# Side-chain changes in a minibinder against MobC

The starting design is a 94-residue minibinder whose two helices lie against a largely helical surface of the plasmid mobilization relaxosome protein MobC, from Bacteroidales.

Target sequence: MKQKNKVFQLRLTPEEAQLLKEKSGSFHSVSHYILSAVQEFSNVDVKERIELIRELGEFYRKNQNELSWAGGNLNQVVKRANELAVAGLLAPSYIQEIVLPTIRETQETMNRIKRELELITFKCIKTKMPK

Starting design: DDDDEELIKEIKELLKVILDFINIAQIYFKKAGKVLEKADDGDLSSEELIKIIKEARKLIKKALKAWRKLRKELYKAVKKILKKLDDDDDDDDD

A model of the two together, with the target as the first chain:
Amino acid sequence: MKQKNKVFQLRLTPEEAQLLKEKSGSFHSVSHYILSAVQEFSNVDVKERIELIRELGEFYRKNQNELSWAGGNLNQVVKRANELAVAGLLAPSYIQEIVLPTIRETQETMNRIKRELELITFKCIKTKMPK
Amino acid sequence: DDDDEELIKEIKELLKVILDFINIAQIYFKKAGKVLEKADDGDLSSEELIKIIKEARKLIKKALKAWRKLRKELYKAVKKILKKLDDDDDDDDD
Repeated sequence: MKQKNKVFQLRLTPEEAQLLKEKSGSFHSVSHYILSAVQEFSNVDVKERIELIRELGEFYRKNQNELSWAGGNLNQVVKRANELAVAGLLAPSYIQEIVLPTIRETQETMNRIKRELELITFKCIKTKMPK
Repeated sequence: DDDDEELIKEIKELLKVILDFINIAQIYFKKAGKVLEKADDGDLSSEELIKIIKEARKLIKKALKAWRKLRKELYKAVKKILKKLDDDDDDDDD
């Protein structure tokens, strides 16, 4: 352990000095309290960054299959509708009962994904809000 | 730590790009839906119906292109995150 041989001076109001004295009372010294508080403050910021990273990873694991498959299903449905139309076999009921609902389901999936990503974005901005 | 700050900044930029691709895809899905609703008119000829389906298919292809870009950017972000977490786990063994 290195020797403590540096002095750092703080200018404080009487109120600030009393607060520091009160908060450091359970510690070995005022210096020990200050160094511990600086470490704890720095660790809070790191923890918030790790939590954001974990939340995005969990979001991906939750949604990765749906992200991979939803567009493919819509592509197959519309391709089939085009084939039926060219063959003169496309019924309006196929559009109403299959194609349009598939588009709506894809939009609903995108809306849910959008909202989840916006919540993650809010959490990231919130870690830097002033108090 | 500068590496963690740079990773978070990159993730924020990727989220903005991903949200833009979602908005683009939604616009084209809405346009395709409106075009397809014209097919509910019982007086359409076969040629008019084919035209409607081809137009909707073009719009859906544009939406799916944006969806594919969204997937690619999200995979890149997650790969960076998973690699970072694996490296950190090796260092924290107590």

The binder's first helix runs past target Lys114, Met110 and Leu100 to Ile95, with hydrogen bonds from binder Asn23 to target Lys114 and binder Gln26 to target Asn111. The second returns along target Leu90, Val78, Leu67 and Tyr60, making mostly nonpolar contacts.

The structures and binding effects described here, however plausible, are computed predictions and have not been measured. Each candidate is made from, and compared with, the best design so far, called the template.

## 1. Positions 19 and 64

Changing leucine 19 to alanine and leucine 64 to isoleucine is computed to be unfavorable. Binder Leu19 only grazes target Lys114, Leu117 and Glu118, while Leu64 rests on target Gly71 and Asn75. Neither replacement keeps a steady contact, the binder shifts, and its Ile81 leaves target Leu56. Shortening one side chain and moving the other's branch point may loosen the fit.

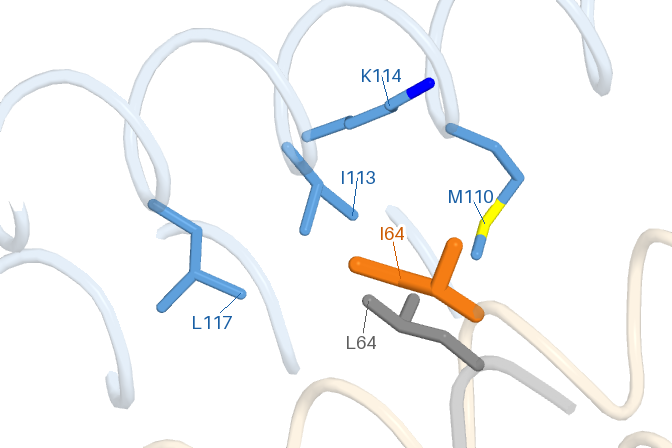
Leucine 64 to isoleucine near target Met110, Ile113, Lys114 and Leu117, with the old binder laid onto the new pose (old side chain gray, new orange, target residues blue). In every panel, a dashed line is a polar contact in that particular model; a bond that most other predictions lack is treated as absent in the text.

## 2. Positions 64 and 85

With leucine 64 to isoleucine and leucine 85 to histidine, the candidate scores below the template. It has no reliable pose from which to read new contacts. Binder Leu85 merely brushes target Ile53, so suspicion falls on the recurring Ile64, although that change is not isolated.

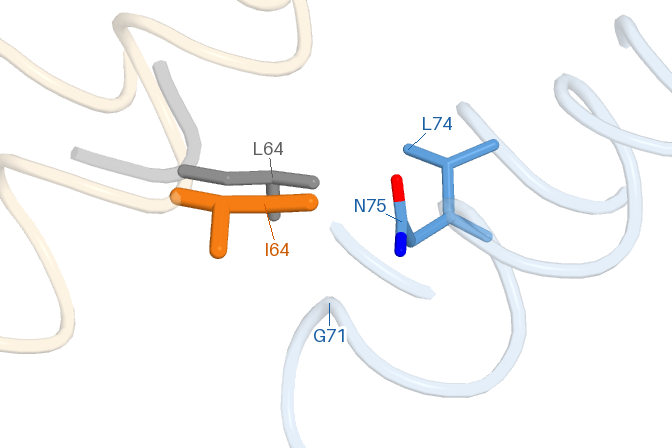
Leucine 64 to isoleucine, with target Gly71, Leu74 and Asn75.

## 3. Positions 57 and 67

Arginine 57 to leucine with tryptophan 67 to tyrosine is predicted to destabilize the complex greatly, leaving its arrangement uncertain. In the template, binder Arg57 lies along target Val78 and Asn82. Binder Trp67 touches target Leu67 and Met110 and hydrogen-bonds to the Leu67 backbone. The smaller replacements probably cannot match this reach.

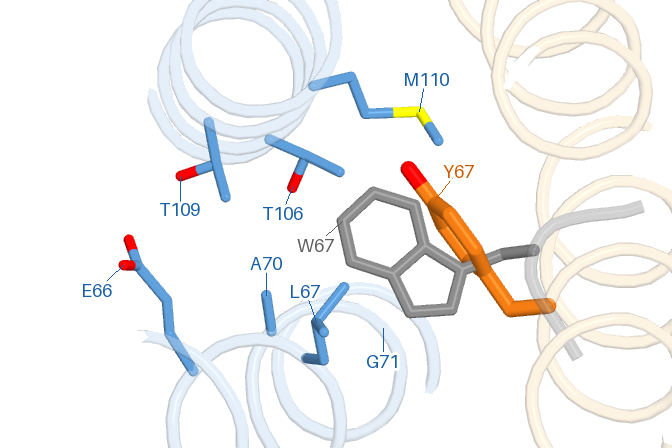
Tryptophan 67 to tyrosine, laid onto the template's pose, with target Leu67, Gly71 and Met110.

## 4. Positions 1 and 19

The candidate carrying aspartate 1 to glutamate and leucine 19 to glutamine underperforms in silico and cannot be placed with confidence. Binder Asp1 sits in a loop with no lasting target contact. The likelier cause is the loss of nonpolar Leu19 near target Leu117, though its faint contacts explain little.

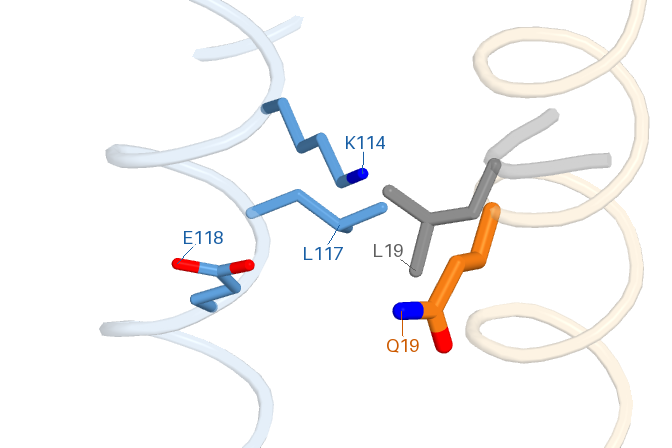
Leucine 19 to glutamine, with target Lys114, Leu117 and Glu118.

## 5. Positions 11 and 40

Isoleucine 11 to methionine, together with aspartate 40 to glutamate, is expected to reduce affinity. No dependable pose emerges. Binder Ile11 only skims target Ile53 and Leu56, as Asp40 does target Gln96, so the contacts do not account for the result.

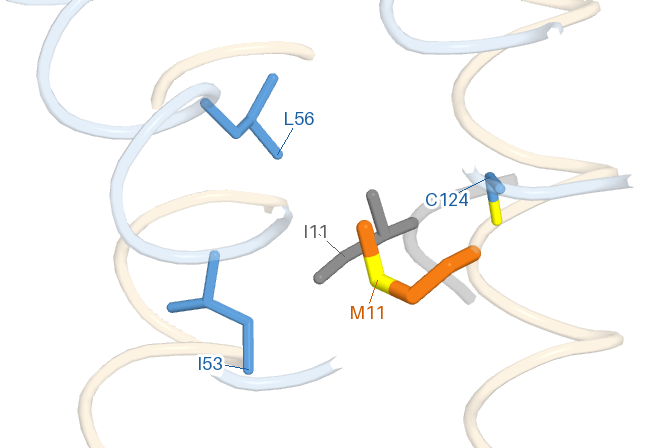
Isoleucine 11 to methionine, with target Ile53, Leu56 and Cys124.

## 6. Positions 64 and 78

Changing leucine 64 to phenylalanine and valine 78 to glutamine gives a candidate that scores far below the template. Its placement is unresolved. A ring may crowd the target backbone at Gly71, while glutamine puts a polar group where binder Val78 meets the ring of target Tyr60.

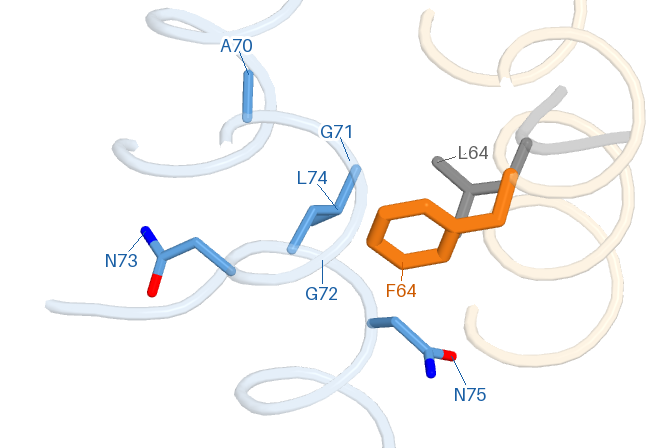
Leucine 64 to phenylalanine, laid onto the template's pose, with target Gly71, Leu74 and Asn75.

## 7. Positions 36 and 37

Leucine 36 to alanine with glutamate 37 to lysine is computed to be strongly unfavorable, with no trustworthy pose. Alanine is probably too short to replace binder Leu36 against target Ile95 and Leu100. Binder Glu37 has no steady partner here, but reversing its charge could also matter.

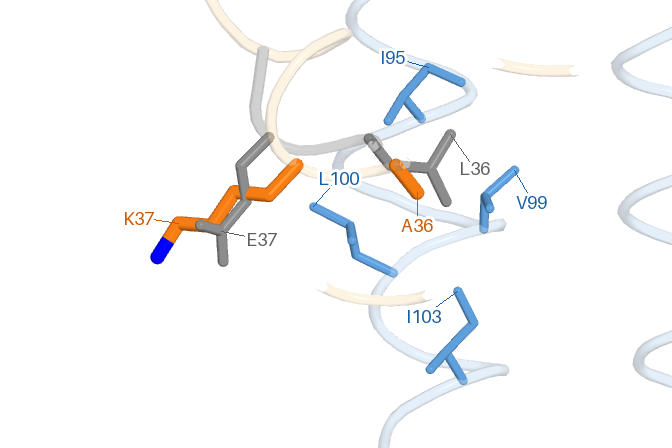
Leucine 36 to alanine and glutamate 37 to lysine, with target Ile95, Val99, Leu100 and Ile103.

## 8. Positions 25 and 71

Together, alanine 25 to tryptophan and arginine 71 to isoleucine are expected to reduce affinity sharply. The binder's position becomes uncertain. Its small Ala25 sits against target Met110, where an indole may not fit, and isoleucine lacks the length with which binder Arg71 reaches target Leu67 and Ser68.

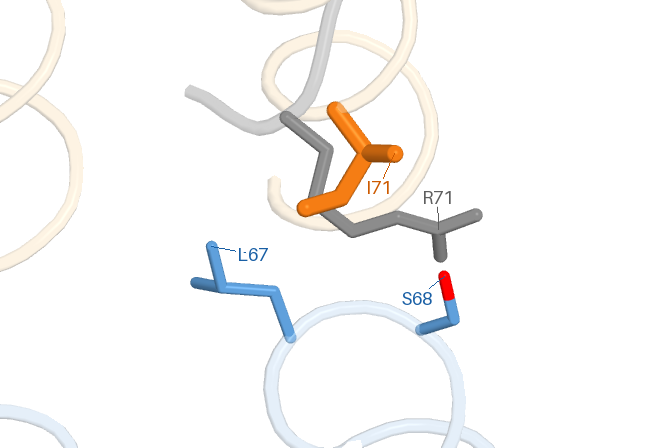
Arginine 71 to isoleucine, laid onto the template's pose, with target Leu67 and Ser68.

## 9. Positions 23 and 39

With asparagine 23 to tryptophan and alanine 39 to asparagine, the design underperforms badly in silico and yields no convincing pose. Tryptophan removes the amide that hydrogen-bonds to target Lys114, and asparagine introduces polarity where binder Ala39 meets target Ile95. Either mismatch could be responsible.

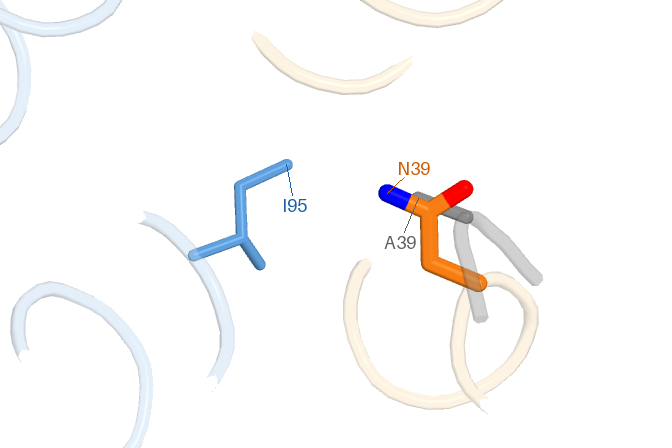
Alanine 39 to asparagine, with target Ile95.

## 10. Positions 37 and 64

Glutamate 37 to aspartate plus leucine 64 to tryptophan is predicted to destabilize the complex severely. The pose is again doubtful. Binder position 37 keeps its charge and has no steady contact to lose, which points to the bulky indole facing target Gly71 and Asn75. As with isoleucine and phenylalanine, leucine's particular shape seems hard to replace.

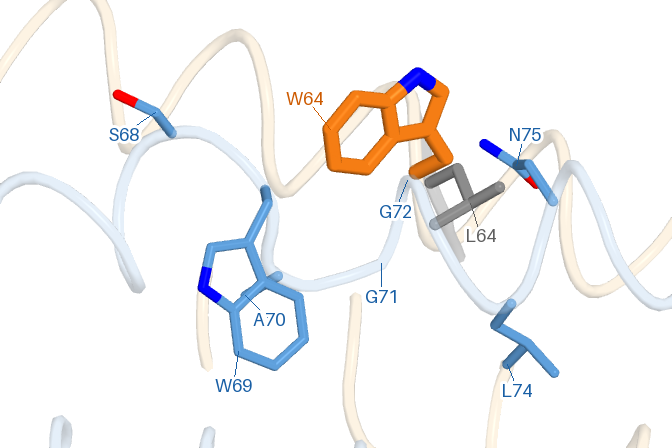
Leucine 64 to tryptophan, with target Ala70, Gly71, Leu74 and Asn75.

## 11. Positions 33 and 85

Changing glycine 33 to isoleucine and leucine 85 to alanine is expected to enhance affinity greatly, and this candidate becomes the template. Binder Gly33 hardly reaches target Leu100, whereas Ile33 nestles against both Leu100 and Ile103. Binder Ala85 gives up a marginal contact with target Ile53. Elsewhere, binder Leu15 meets target Thr121, and Gln26 gains hydrogen bonds to the side chain and backbone of target Gln107.

Filling a nonpolar gap, while replacing a glycine that favors helices poorly, is the likeliest explanation, though the two changes are not tested separately.

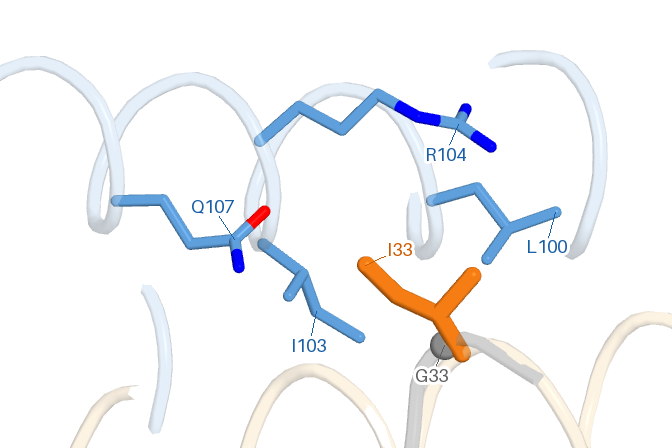
Glycine 33 to isoleucine, with target Leu100, Ile103, Arg104 and Gln107.

## 12. Positions 71 and 78

Arginine 71 to methionine with valine 78 to glycine scores below the new template. Binder Met71 retains the contacts with target Leu67 and Ser68. Binder Val78, however, now covers target Leu56, Gly57 and Tyr60, and glycine keeps only a faint touch on Tyr60. That loss presumably outweighs the contacts gained elsewhere.

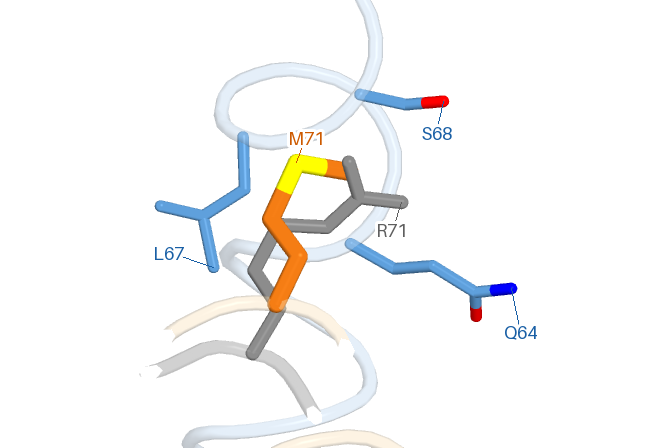
Arginine 71 to methionine, with target Gln64, Leu67 and Ser68.

## 13. Positions 25 and 29

The pairing of alanine 25 to proline and phenylalanine 29 to tyrosine is computed to be unfavorable. The contacts do not show why: binder Pro25 sits more firmly on target Met110, and Tyr29 keeps target Leu74, Ile103, Thr106, Gln107 and Met110. Proline may strain the helix, or the added hydroxyl may be costly to bury.

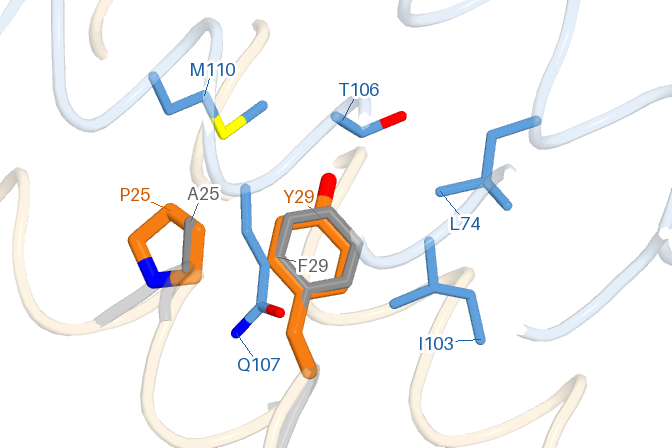
Phenylalanine 29 to tyrosine and alanine 25 to proline, with target Leu74, Ile103, Thr106, Gln107 and Met110.

## 14. Positions 57 and 74

Arginine 57 to asparagine and leucine 74 to histidine together are predicted to destabilize the complex markedly. Binder Asn57 hydrogen-bonds to target Asn82 but loses Lys79. Binder His74 bonds to the backbone of target Tyr60 and reaches Gln64 and Leu67, but leaves Phe59. Binder Gln26, Ile50 and Ile53 also shed contacts, while Leu15, Ile18 and Ile22 gain some. The new hydrogen bonds apparently do not repay the lost packing.

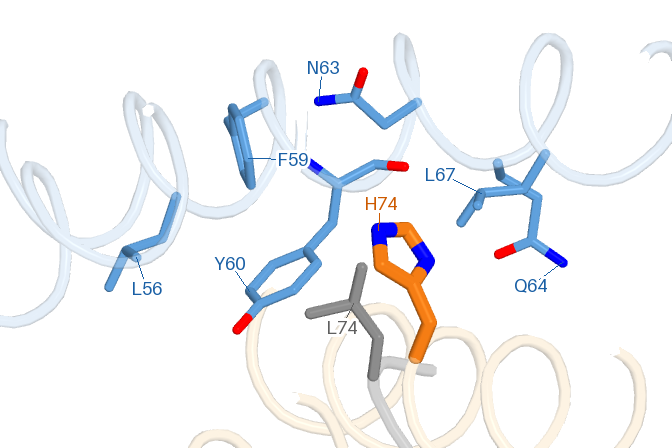
Leucine 74 to histidine, with target Phe59, Tyr60, Gln64 and Leu67.

## 15. Positions 50 and 60

A candidate with isoleucine 50 to tyrosine and isoleucine 60 to phenylalanine scores far below the template. The rings keep the same target partners, Ala85 and Val86 for Tyr50, and Leu74, Val78 and Ile103 for Phe60. Yet binder Gln26 loses its hydrogen bonds and packing with target Gln107, suggesting that the extra bulk displaces the first helix.

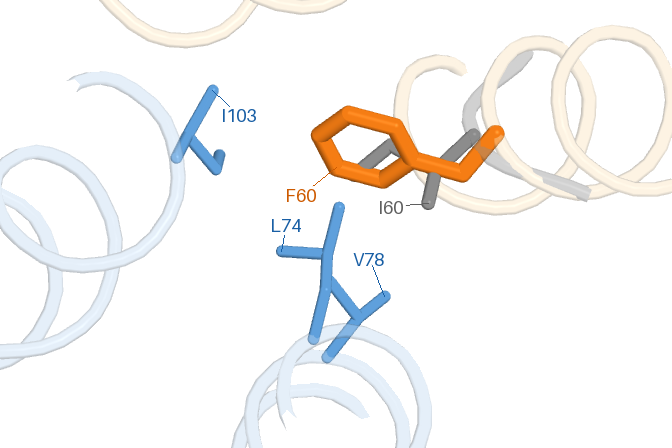
Isoleucine 60 to phenylalanine, with target Leu74, Val78 and Ile103.

## 16. Positions 40 and 71

Combining aspartate 40 to glutamate with arginine 71 to threonine is expected to reduce affinity. In this template, binder Asp40 hydrogen-bonds to target Gln96, while Glu40 lies against target Leu100, a poor partner for a carboxylate. Binder Thr71 loses target Ser68 and scarcely reaches Leu67. Both changes may contribute.

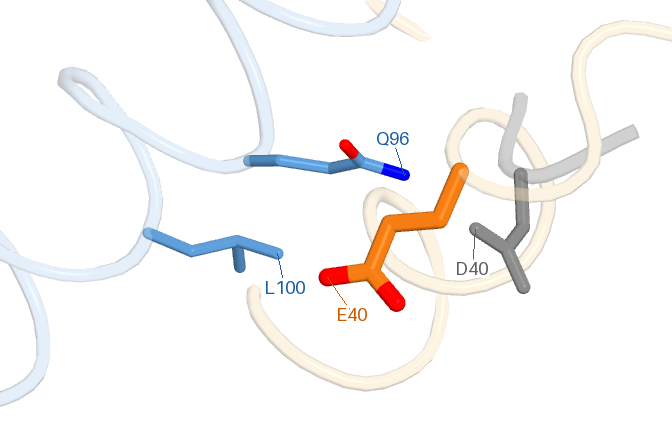
Aspartate 40 to glutamate, with target Gln96 and Leu100.

## 17. Positions 8 and 36

Isoleucine 8 to leucine with leucine 36 to phenylalanine is computed to be roughly neutral, so the template stays. Binder position 8 moves from target Lys128 to Arg49 and Leu52. Binder Phe36 keeps target Ile95 and trades Leu100 for Val78, Val99 and Ile103. Losses elsewhere may offset this, including the template's salt bridge from binder Glu37 to target Arg104.

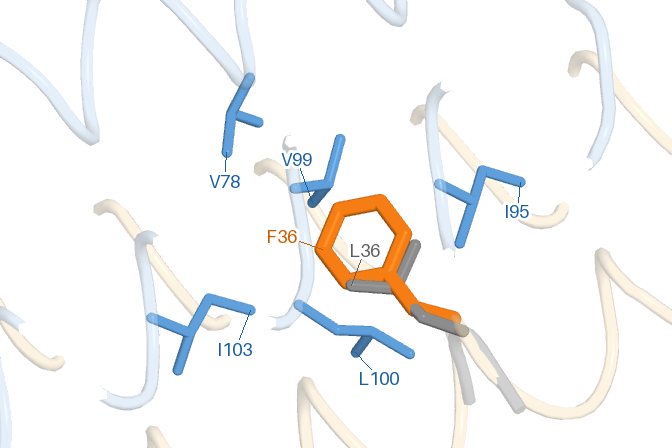
Leucine 36 to phenylalanine, with target Val78, Ile95, Val99, Leu100 and Ile103.

## 18. Positions 30 and 53

With lysine 30 to glutamine and isoleucine 53 to phenylalanine, the candidate outperforms the template in silico and replaces it. Binder position 30 only grazes target Gln107, before and after. Binder Phe53 keeps target Ala81, Asn82 and Leu90 but releases Ile95, which binder Leu49 takes up along with Ala91 and Pro92. Binder Ile50 and Arg57 lose target Val86 and Lys79, respectively. Closer packing around the target's loop plausibly explains the gain, though removing the lysine's charge may also help.

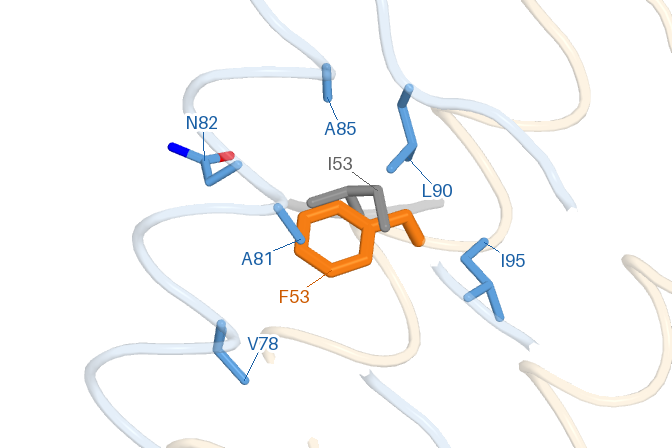
Isoleucine 53 to phenylalanine, with target Ala81, Asn82, Leu90 and Ile95.

## 19. Positions 60 and 85

Changing isoleucine 60 to leucine and alanine 85 to leucine scores about level with the template, which is retained. Binder Leu60 holds target Val78 and Ile103 but loses Leu74, while Leu85 gains target Ile53. The effects may cancel, or both may be small.

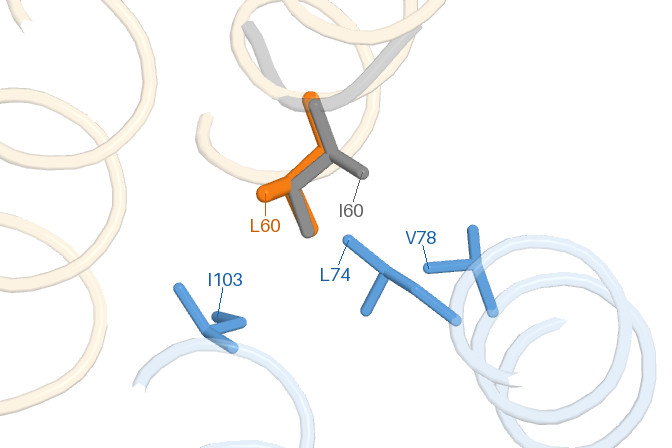
Isoleucine 60 to leucine, with target Leu74, Val78 and Ile103.

## The final design and what MobC favors

The best design is candidate 18, which carries glycine 33 to isoleucine, leucine 85 to alanine, lysine 30 to glutamine and isoleucine 53 to phenylalanine. It scores far above the start, and its interface is predicted with confidence.

Final design: DDDDEELIKEIKELLKVILDFINIAQIYFQKAIKVLEKADDGDLSSEELIKIFKEARKLIKKALKAWRKLRKELYKAVKKILKKADDDDDDDDD

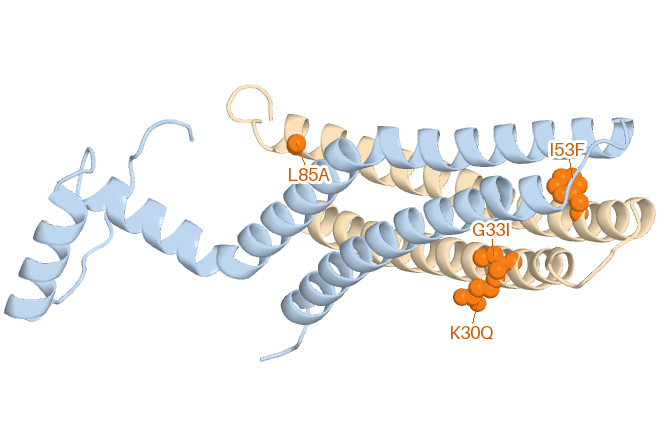
The whole final complex, with the target pale blue, the binder pale orange and the side chains that differ from the start as orange spheres.

Since all changes come in pairs, preferences at single positions remain inferences. On the first helix, the predictions favor a nonpolar row of Phe29, Ile33, Leu36 and Ala39 along the target surface from Met110 through Ile103 and Leu100 to Ile95, with small Ala25 against Met110. Beside it, binder Asn23 and Gln26 hydrogen-bond to target Lys114 and Asn111, and binder Glu37 pairs with target Arg104.

On the second helix, they favor Leu49 and Phe53 around target Leu90, an aliphatic residue at 60 against target Val78, leucine at 64 over target Gly71, and Trp67 between target Leu67 and Met110. Long side chains appear to suit binder positions 57 and 71, and nonpolar ones suit 74 and 78, against target Tyr60.

The predictions argue against rings at binder positions 25 and 64 or at 50 and 60 together, against shrinking 36 or 78, and against polar groups at nonpolar contacts. Overall, they favor adding nonpolar bulk where the target leaves room, while preserving the hydrogen bonds nearby.